The site on this CRISPR-associated protein from Rhodospirillales mixes aromatic rings with acidic and basic side chains. A binder has to cover the rings while offering partners to any charged groups it shields from water. All structures and outcomes here are computed predictions, and none comes from an assay.

Target sequence: MSTPERNIGAQAFGWWRTLIPEKLEDGPINRGALARLRRAGDPVELAFIKEVAQLQRRLKAKEDEMIKVARIAHLLAHVRENAFPKVARALGPQAGDEDKAPMSEARFRRLLQVRDPEDIDLRLIRAVKMLKGAANVADLADAVWWWNDKTRRYWAFQYFNAPPPEDEAA

Starting nanobody: QVQLQESGGGLVQAGGSLRLSCAASGYTSSIIGTGWYRQAPGKEREFVAAIDSGGSTNYADSVKGRFTISRDNAKNTVYLQMNSLKPEDTAVYYCAADLGRRYGPDYWGQGTQVTVSS

Here is the predicted structure of the unmutated complex.
Amino acid sequence: MSTPERNIGAQAFGWWRTLIPEKLEDGPINRGALARLRRAGDPVELAFIKEVAQLQRRLKAKEDEMIKVARIAHLLAHVRENAFPKVARALGPQAGDEDKAPMSEARFRRLLQVRDPEDIDLRLIRAVKMLKGAANVADLADAVWWWNDKTRRYWAFQYFNAPPPEDEAA
Amino acid sequence: QVQLQESGGGLVQAGGSLRLSCAASGYTSSIIGTGWYRQAPGKEREFVAAIDSGGSTNYADSVKGRFTISRDNAKNTVYLQMNSLKPEDTAVYYCAADLGRRYGPDYWGQGTQVTVSS
């Protein structure tokens, strides 16, 4: 058996569900925690929030990965509903109609060019809002964790509903 | 690994109903969501409906109010109840599983044909 993956996206989804339960019998929406997570201005402030520590434990995140944990928690607090389509697919033209894309191609290209983590987070939050709060929670968490050239290329193919390059499937 | 097998497609008159099934096997405990896509001839594959492991559902605007997705956890099966069918619903319907993995392939079934005659 290969080294077990932490499965960042699936674990973040499970954590997010503890804040936004699907059924009333599973508990109320934790509006207080969500508000604190959305208001926090930087990763250090976020690190003192109990729910961020809970996310760290689920992700089995190391000390030097705490900034990513905090960034994921901050972003996911803006998601009100889980959605199945991948985020970039959801942002792109639907049924081939560019005029019906929630995010314009120009704005999407600018998102893919950003390298500063703070700018990336702000733009992803805006993307969630353009999707009216409905986004694939696991996919968003993976995007924050691995915002690298491979992810950006994959997002470009998703946006245009194109098949990914065969060498990316490995 | 996860295998997905669709069933329940067929020919139906406009205004009719069909129920599609997607039976999952293999490592089904790692599935965090199951969805339906469809592809009509000459068109791109489009999202139809999905249900996540917590039971939350979401639907494409074109099917809201007509289609209902549900899940039977004991059978590892997701159902798509399609009511008030229209000729534009004619497509091959594919089941897909989301495992929350970064670059792993989405698992897909082989598809089931739905044909709605006018």
């Amino acid at each position: 058996m290969s080294t077990p993956e932490r499965n960042i996206g699936a674990q973040a989804f499970g954590w997010w569900r503890t804040l936004i339960p699907e059924k009333l019998e599973d508990g109320p929406i934790n509006r207080g925690a969500l508000a604190r997570l959305r208001r926090a201005g930087d990763p250090v402030e976020l690190a003192f929030i109990k729910e961020v520590a809970q996310l760290q434990r689920r992700l089995k995140a190391k000390e030097d990965e705490m900034i990513k944990v905090a960034r994921i928690a901050h972003l996911l607090a803006h998601v009100r509903e889980n959605a199945f389509p991948k985020v970039a697919r959801a942002l792109g033209p639907q049924a081939g109609d560019e005029d019906k894309a929630p995010m314009s191609e120009a704005r999407f290209r600018r998102l893919l060019q950003v390298r500063d983590p703070e700018d990336i987070d702000l733009r992803l939050i805006r993307a969630v809002k353009m999707l009216k709060g409905a986004a694939n929670v696991a996919d968003l968490a993976d995007a924050v964790w691995w915002w690298n050239d491979k992810t950006r290329r994959y997002w470009a193919f998703q946006y245009f509903n194109a098949p990914p390059p065969e060498d990316e499937a490995a | 690994q996860v295998q997905l097998q669709e069933s329940g497609g067929g020919l139906v008159q406009a205004g009719g109903s069909l129920r599609l099934s997607c039976a999952a096997s293999g490592y089904t405990s790692s599935i965090i969501g199951t969805g339906w896509y469809r592809q009509a001839p000459g068109k791109e594959r489009e999202f139809v409906a999905a249900i996540d492991s917590g039971g939350s559902t979401n639907y494409a605007d074109s099917v809201k109010g007509r289609f209902t997705i549900s899940r039977d956890n004991a059978k590892n099966t997701v159902y798509l109840q399609m009511n008030s069918l229209k000729p534009e619903d004619t497509a091959v319907y594919y089941c897909a599983a989301d495992l929350g993995r970064r670059y792993g392939p989405d698992y897909w079934g082989q598809g089931t044909q739905v044909t709605v005659s006018s």

Numbering runs sequentially along each chain, with no antibody scheme. Each candidate makes one substitution in the template, the best binder so far. CDR1, CDR2 and CDR3 are the nanobody's binding loops.

## Candidate 1

Does R102E make the nanobody stickier to the target? No, it is predicted to be far less sticky.

In CDR3, R102 lies against target D142 and W146 and hydrogen-bonds to T151. Glutamate engages only W146, and binder R45 loses its backbone hydrogen bond to target N161. A negative charge near acidic D142 is probably unwelcome.

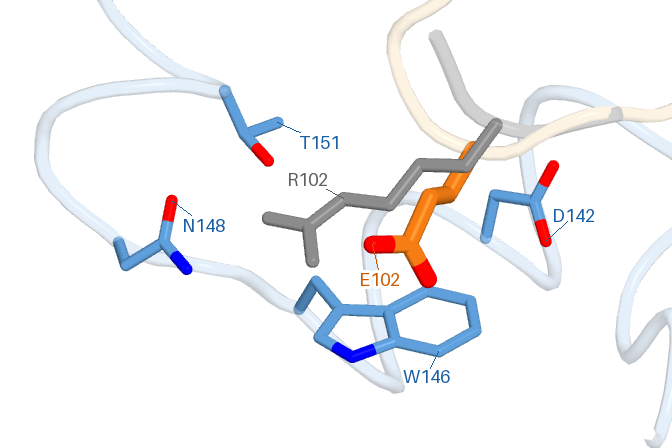
R102E, with the old side chain gray, the new one orange, and target D142, W146, N148 and T151 blue. In every panel, a dashed line is a polar contact in that particular model; the text follows the consensus of the predictions, so the two can differ.

## Candidate 2

Does Y103N leave binding unchanged? No, predicted binding goes down.

This CDR3 tyrosine rests on target K150 and hydrogen-bonds to T151. Asparagine touches target Y154 instead. Although binder P105 gains contact with target F84, that apparently cannot replace the ring and its hydroxyl.

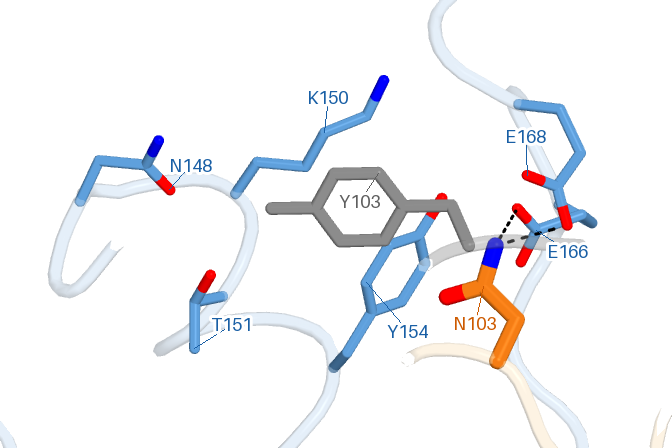
Y103N beside target N148, K150, T151 and Y154.

## Candidate 3

Could D98T give the binder a tighter hold? No, the modelled hold is far looser.

In CDR3, D98 contacts target F84, forms a salt bridge with K86 and hydrogen-bonds to N136. With threonine, the binder cannot be placed reliably. A neutral, branched side chain is presumably a poor stand-in for the carboxylate.

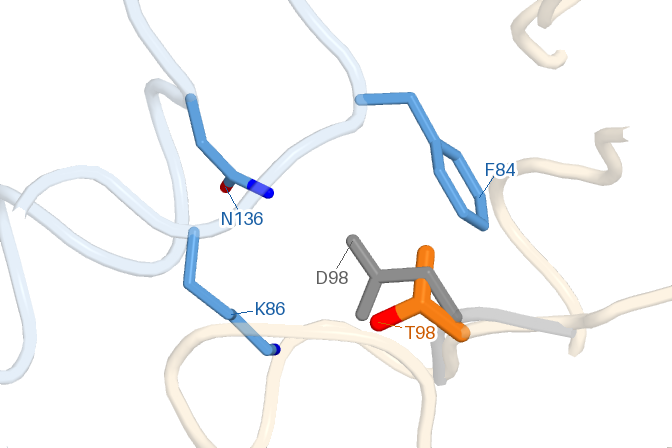
D98T laid onto the template's pose, with target F84, K86 and N136.

## Candidate 4

Does L99K reduce how well the binder holds on? Yes, the computed hold is greatly reduced.

L99 in CDR3 only grazes target N7 and A10, and lysine only N7. Elsewhere, binder R45 and R102 lose their hydrogen bonds to target N161 and T151, respectively. The cost may be indirect, through a change in how the loop sits.

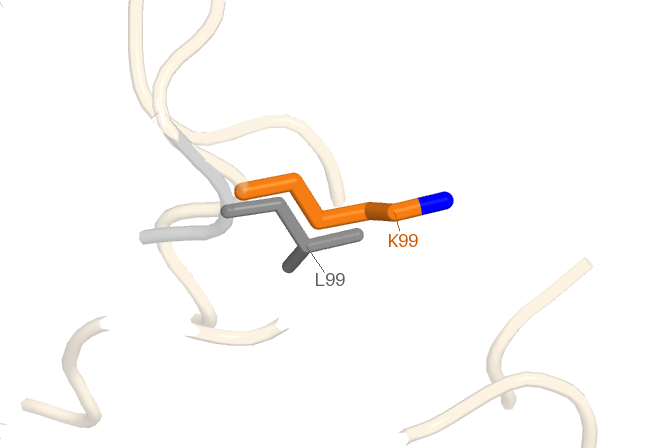
L99K, with no target residue near enough to draw.

## Candidate 5

Assume Y103W is introduced. Is binding predicted to drop? Yes, it is predicted to drop.

Tryptophan spreads over target K150, T151 and Y154, but neither it nor binder R102 keeps a hydrogen bond to T151. A broader ring seems not to repay those polar contacts.

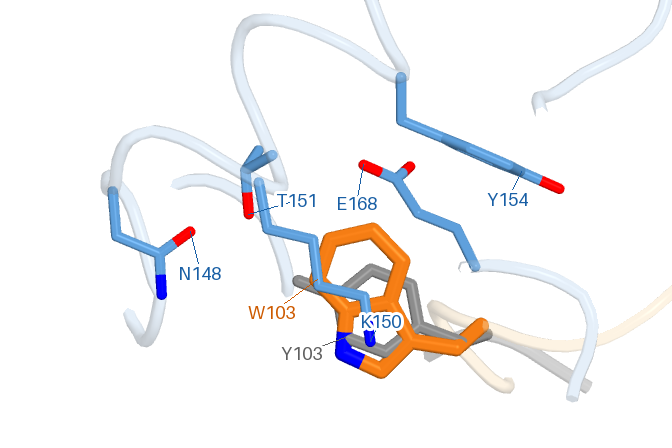
Y103W among target N148, K150, T151 and Y154.

## Candidate 6

Should the Y103E variant bind worse than the template? Yes, it is expected to bind far worse.

Glutamate forms a salt bridge with target K150, and binder R102 gains a hydrogen bond to the backbone of target W146. However, the tyrosine's bond to target T151 goes, as does binder R45's to target N161. With the other replacements here, this suggests that ring and hydroxyl work best together.

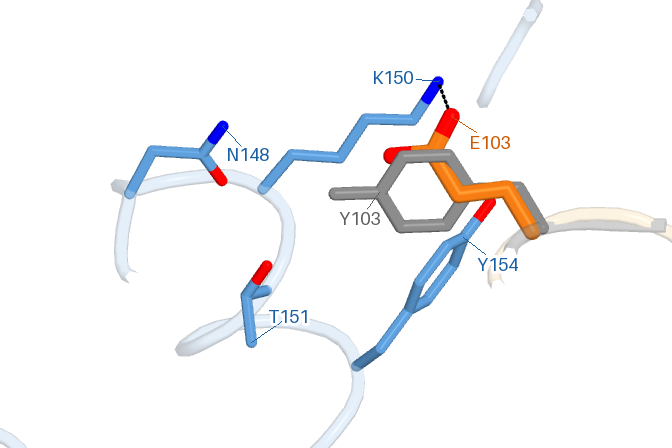
Y103E with target N148, K150, T151 and Y154.

## Candidate 7

Does T34P make the binder stickier? No, it is modelled as much less sticky.

T34 in CDR1 only brushes target F84, and the proline variant has no dependable bound arrangement. Proline restricts the backbone and removes its amide hydrogen, so it may disturb a local structure that threonine supports.

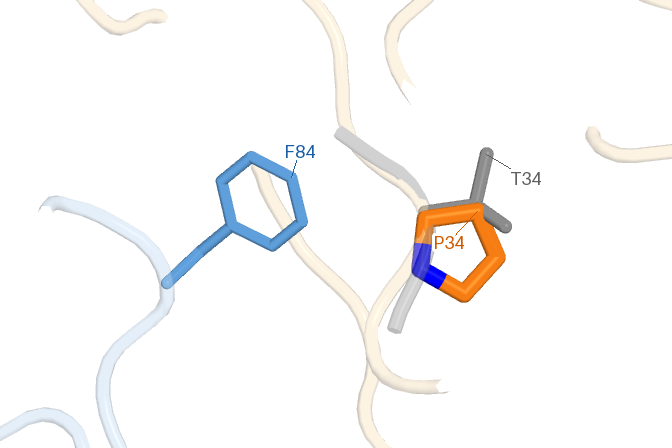
T34P superimposed on the template's pose, near target F84.

## Candidate 8

Does S53N leave binding as it is? No, computed binding falls.

S53 in CDR2 skims target F13, and asparagine is similarly marginal beside F13 and R17. Binder D52 loses its hydrogen bond to target N82, and binder R102 its bond to target T151. The larger side chain may nudge the interface while adding little itself.

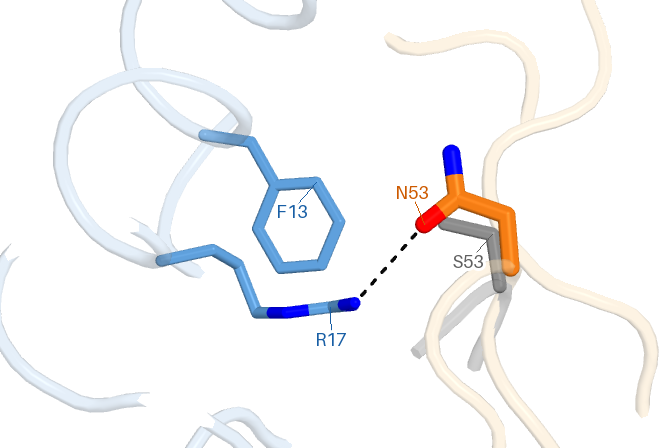
S53N near target F13 and R17.

## Candidate 9

Could S56K tighten the hold on the target? No, the predicted hold is looser.

This CDR2 serine hydrogen-bonds to target R17, whereas lysine reaches target E81 and forms a salt bridge. That new pairing may be outweighed by having a positive charge near R17.

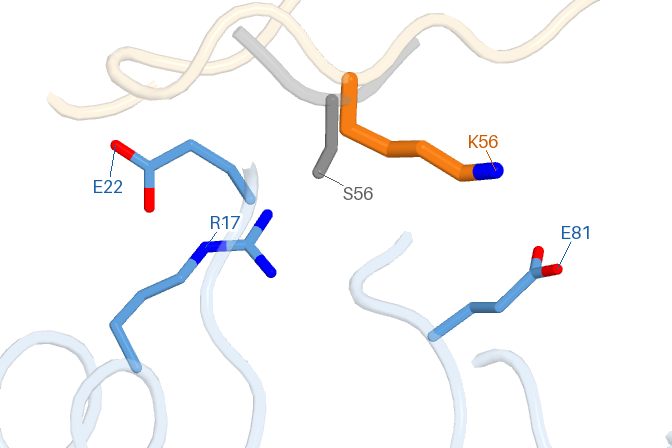
S56K with target R17, E22 and E81.

## Candidate 10

Does G54S weaken the binder's hold? No, the modelled hold becomes firmer.

G54 in CDR2 scarcely reaches target R17 and E22. Serine sits against R17 and hydrogen-bonds to it, while binder S56 gains contact with target E22. A small, neutral hydroxyl plausibly suits the arginine's hydrogen-bond donors. This candidate replaces the starting design as the template.

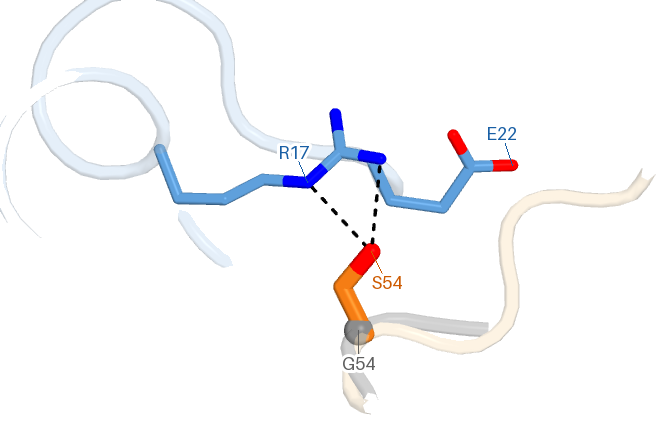
G54S beside target R17 and E22.

## Candidate 11

Suppose D52F is introduced. Is binding predicted to fall? Yes, it is predicted to fall.

D52 in CDR2 touches target F13, pairs with the charge of R17 and hydrogen-bonds to N82. Phenylalanine trades these for target F84, and the binder shifts. Binder S54 loses target R17, and binder D98 its bond to target N136. The aspartate appears to help position the whole nanobody.

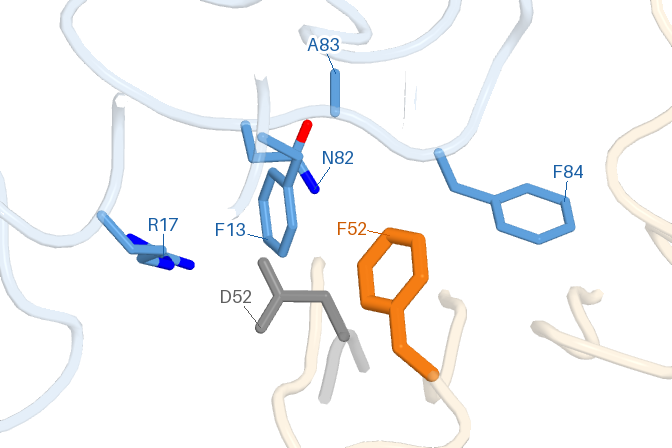
D52F among target F13, R17, N82, A83 and F84.

## Candidate 12

Is the G100D variant expected to bind worse than the template? Yes, far worse.

G100 in CDR3 lies in faint contact with target N7, G9, A10, A138 and D142. The aspartate variant yields no trustworthy placement. Crowding, repulsion from D142 or loss of glycine's backbone freedom could each be responsible.

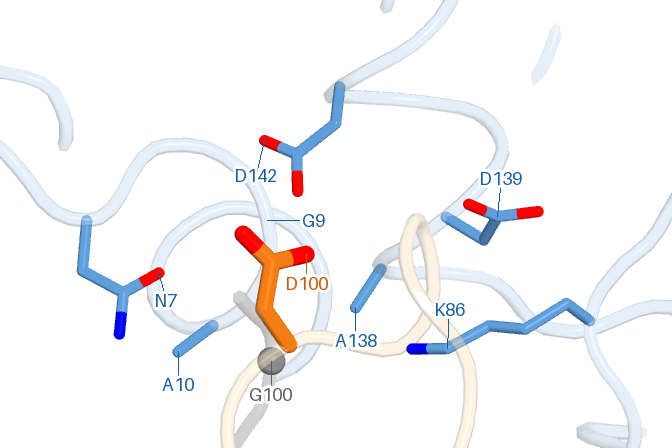
G100D laid onto the template's pose, with target residues including N7, A10, D139 and D142.

## Candidate 13

Does G33I make the nanobody stickier? No, it is predicted to be much less sticky.

G33 in CDR1 is just within reach of target F84. With isoleucine, how the binder sits becomes uncertain. There may be no room for a branched side chain here.

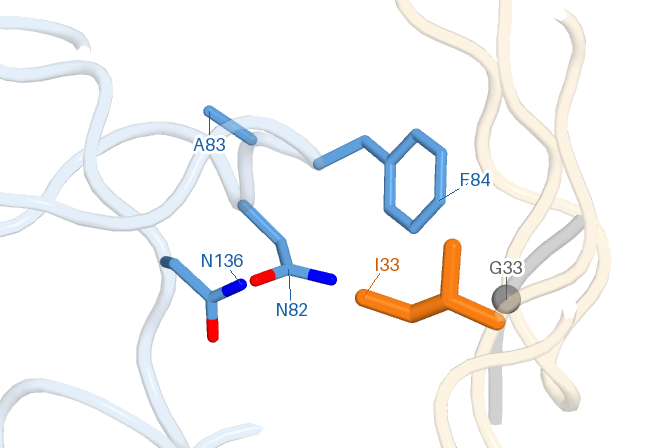
G33I with target N82, A83, F84 and N136.

## Candidate 14

Does T34A leave binding unchanged? No, predicted binding goes down sharply.

Threonine and alanine both merely graze target F84, so the contacts do not explain the result. Since proline also fares badly, threonine may have a structural role within the binder.

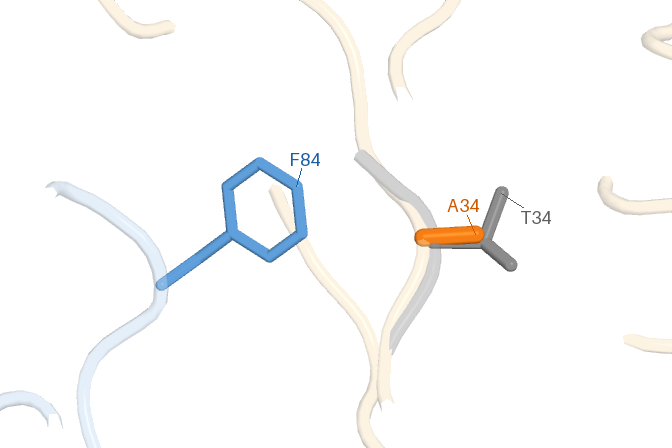
T34A near target F84.

## Candidate 15

Could G33T give a tighter hold? No, the computed hold is far looser.

Threonine meets target F84 more fully than glycine does, and binder I32 gains contact with target A10. These gains leave the loss unexplained. As with isoleucine, the position may need glycine's small size or flexibility.

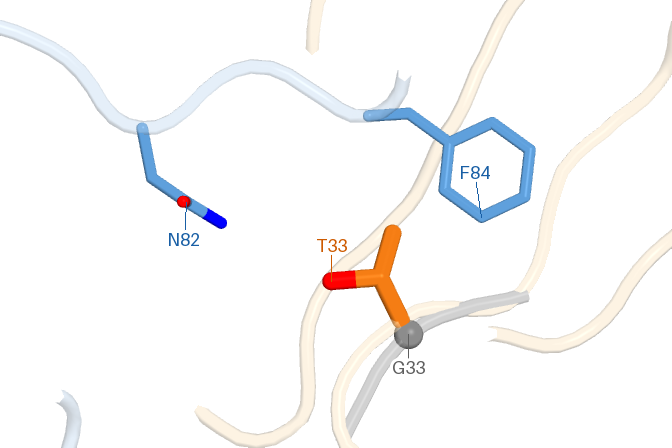
G33T beside target N82 and F84.

## Candidate 16

Does S56A reduce the binder's grip? No, the predicted grip becomes firmer.

In the current template, S56 touches target E22 and hydrogen-bonds to it. Alanine keeps the contact without the bond, so the contacts offer no clear reason for the gain. Perhaps the hydroxyl costs more to remove from water than its bond repays. The template now carries G54S/S56A.

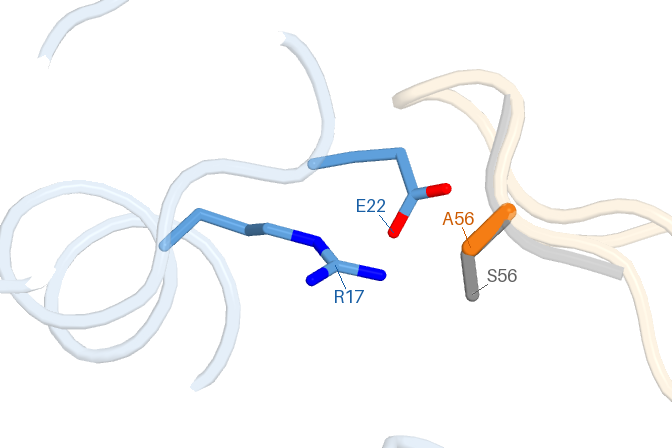
S56A with target R17 and E22.

## Candidate 17

Assume D106Y is introduced. Is binding predicted to drop? No, it is predicted to rise.

D106 in CDR3 forms a salt bridge with target K86 in the starting design, but has no lasting partner in this template. Tyrosine lies against target F84 and K86 and hydrogen-bonds to their backbone. Binder G100 also gains a backbone-to-backbone bond with target A10. A ring tipped with a hydroxyl seems well suited to this partly nonpolar patch, and D106Y joins the template.

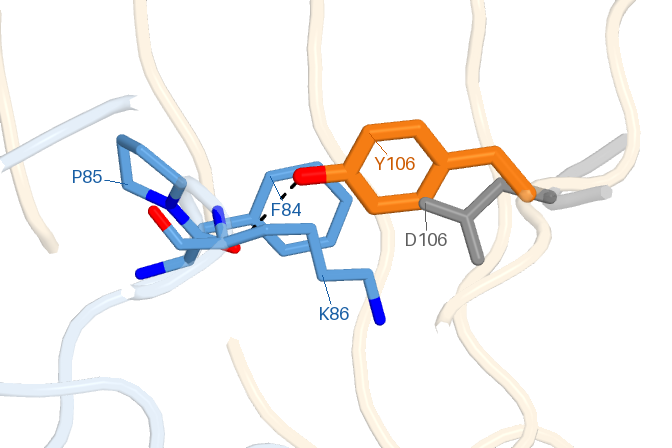
D106Y beside target F84, P85 and K86.

## Candidate 18

Should the A56P variant bind worse than the template? Yes, it is expected to bind worse.

Proline keeps alanine's contact with target E22 and adds R17, so lost contact is not the explanation. Its rigid ring may strain the CDR2 turn. The template keeps alanine.

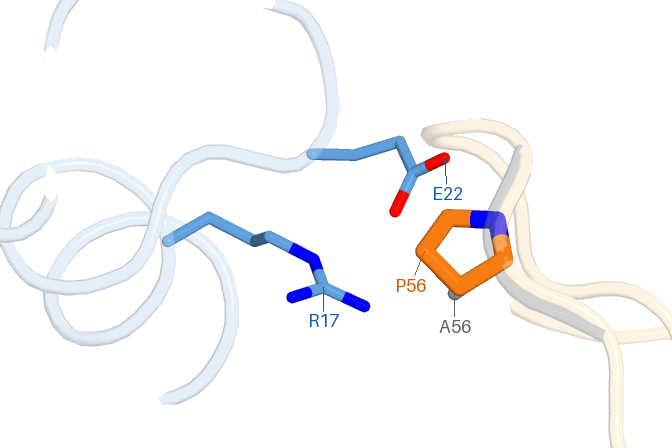
A56P with target R17 and E22.

## What the target asks of a binder

The best design is candidate 17, G54S/S56A/D106Y. It is predicted to bind far better than the start, and its interface is modelled with confidence.

Final sequence: QVQLQESGGGLVQAGGSLRLSCAASGYTSSIIGTGWYRQAPGKEREFVAAIDSSGATNYADSVKGRFTISRDNAKNTVYLQMNSLKPEDTAVYYCAADLGRRYGPYYWGQGTQVTVSS

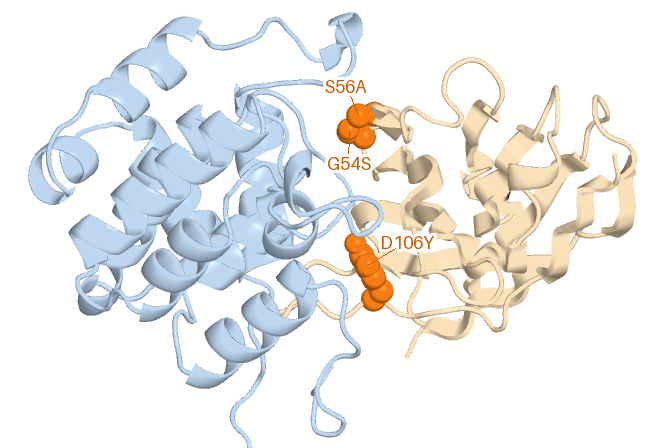
The whole final complex, with the target pale blue, the binder pale orange and the G54S/S56A/D106Y side chains as orange spheres.

The predictions favor a binder that surrounds target F84, here with framework Y37, F47 and loop residues A50, A96, D98 and Y106. They also favor aspartates at binder positions 52 and 98, paired with target R17 and K86, respectively. Small residues suit the rest of the CDR2 turn: serine at 53, serine at 54 to bond with target R17, and alanine at 56 against target E22.

In CDR3, the preferred residues are arginine at 102, which ends up bridging to target E5 and resting on W146, and tyrosines at 103 and 106, which combine surface contact with hydrogen bonds. In the final design, binder Y103 bonds to target N148 and covers K150, T151 and Y154.

The predictions disfavor acids at binder positions 100, 102 and 103, lysine at 56 or 99, and proline at 34 or 56. They also favor keeping binder G33, T34, L99 and G100: these hardly touch the target at the outset, yet every replacement tried carries a large predicted cost.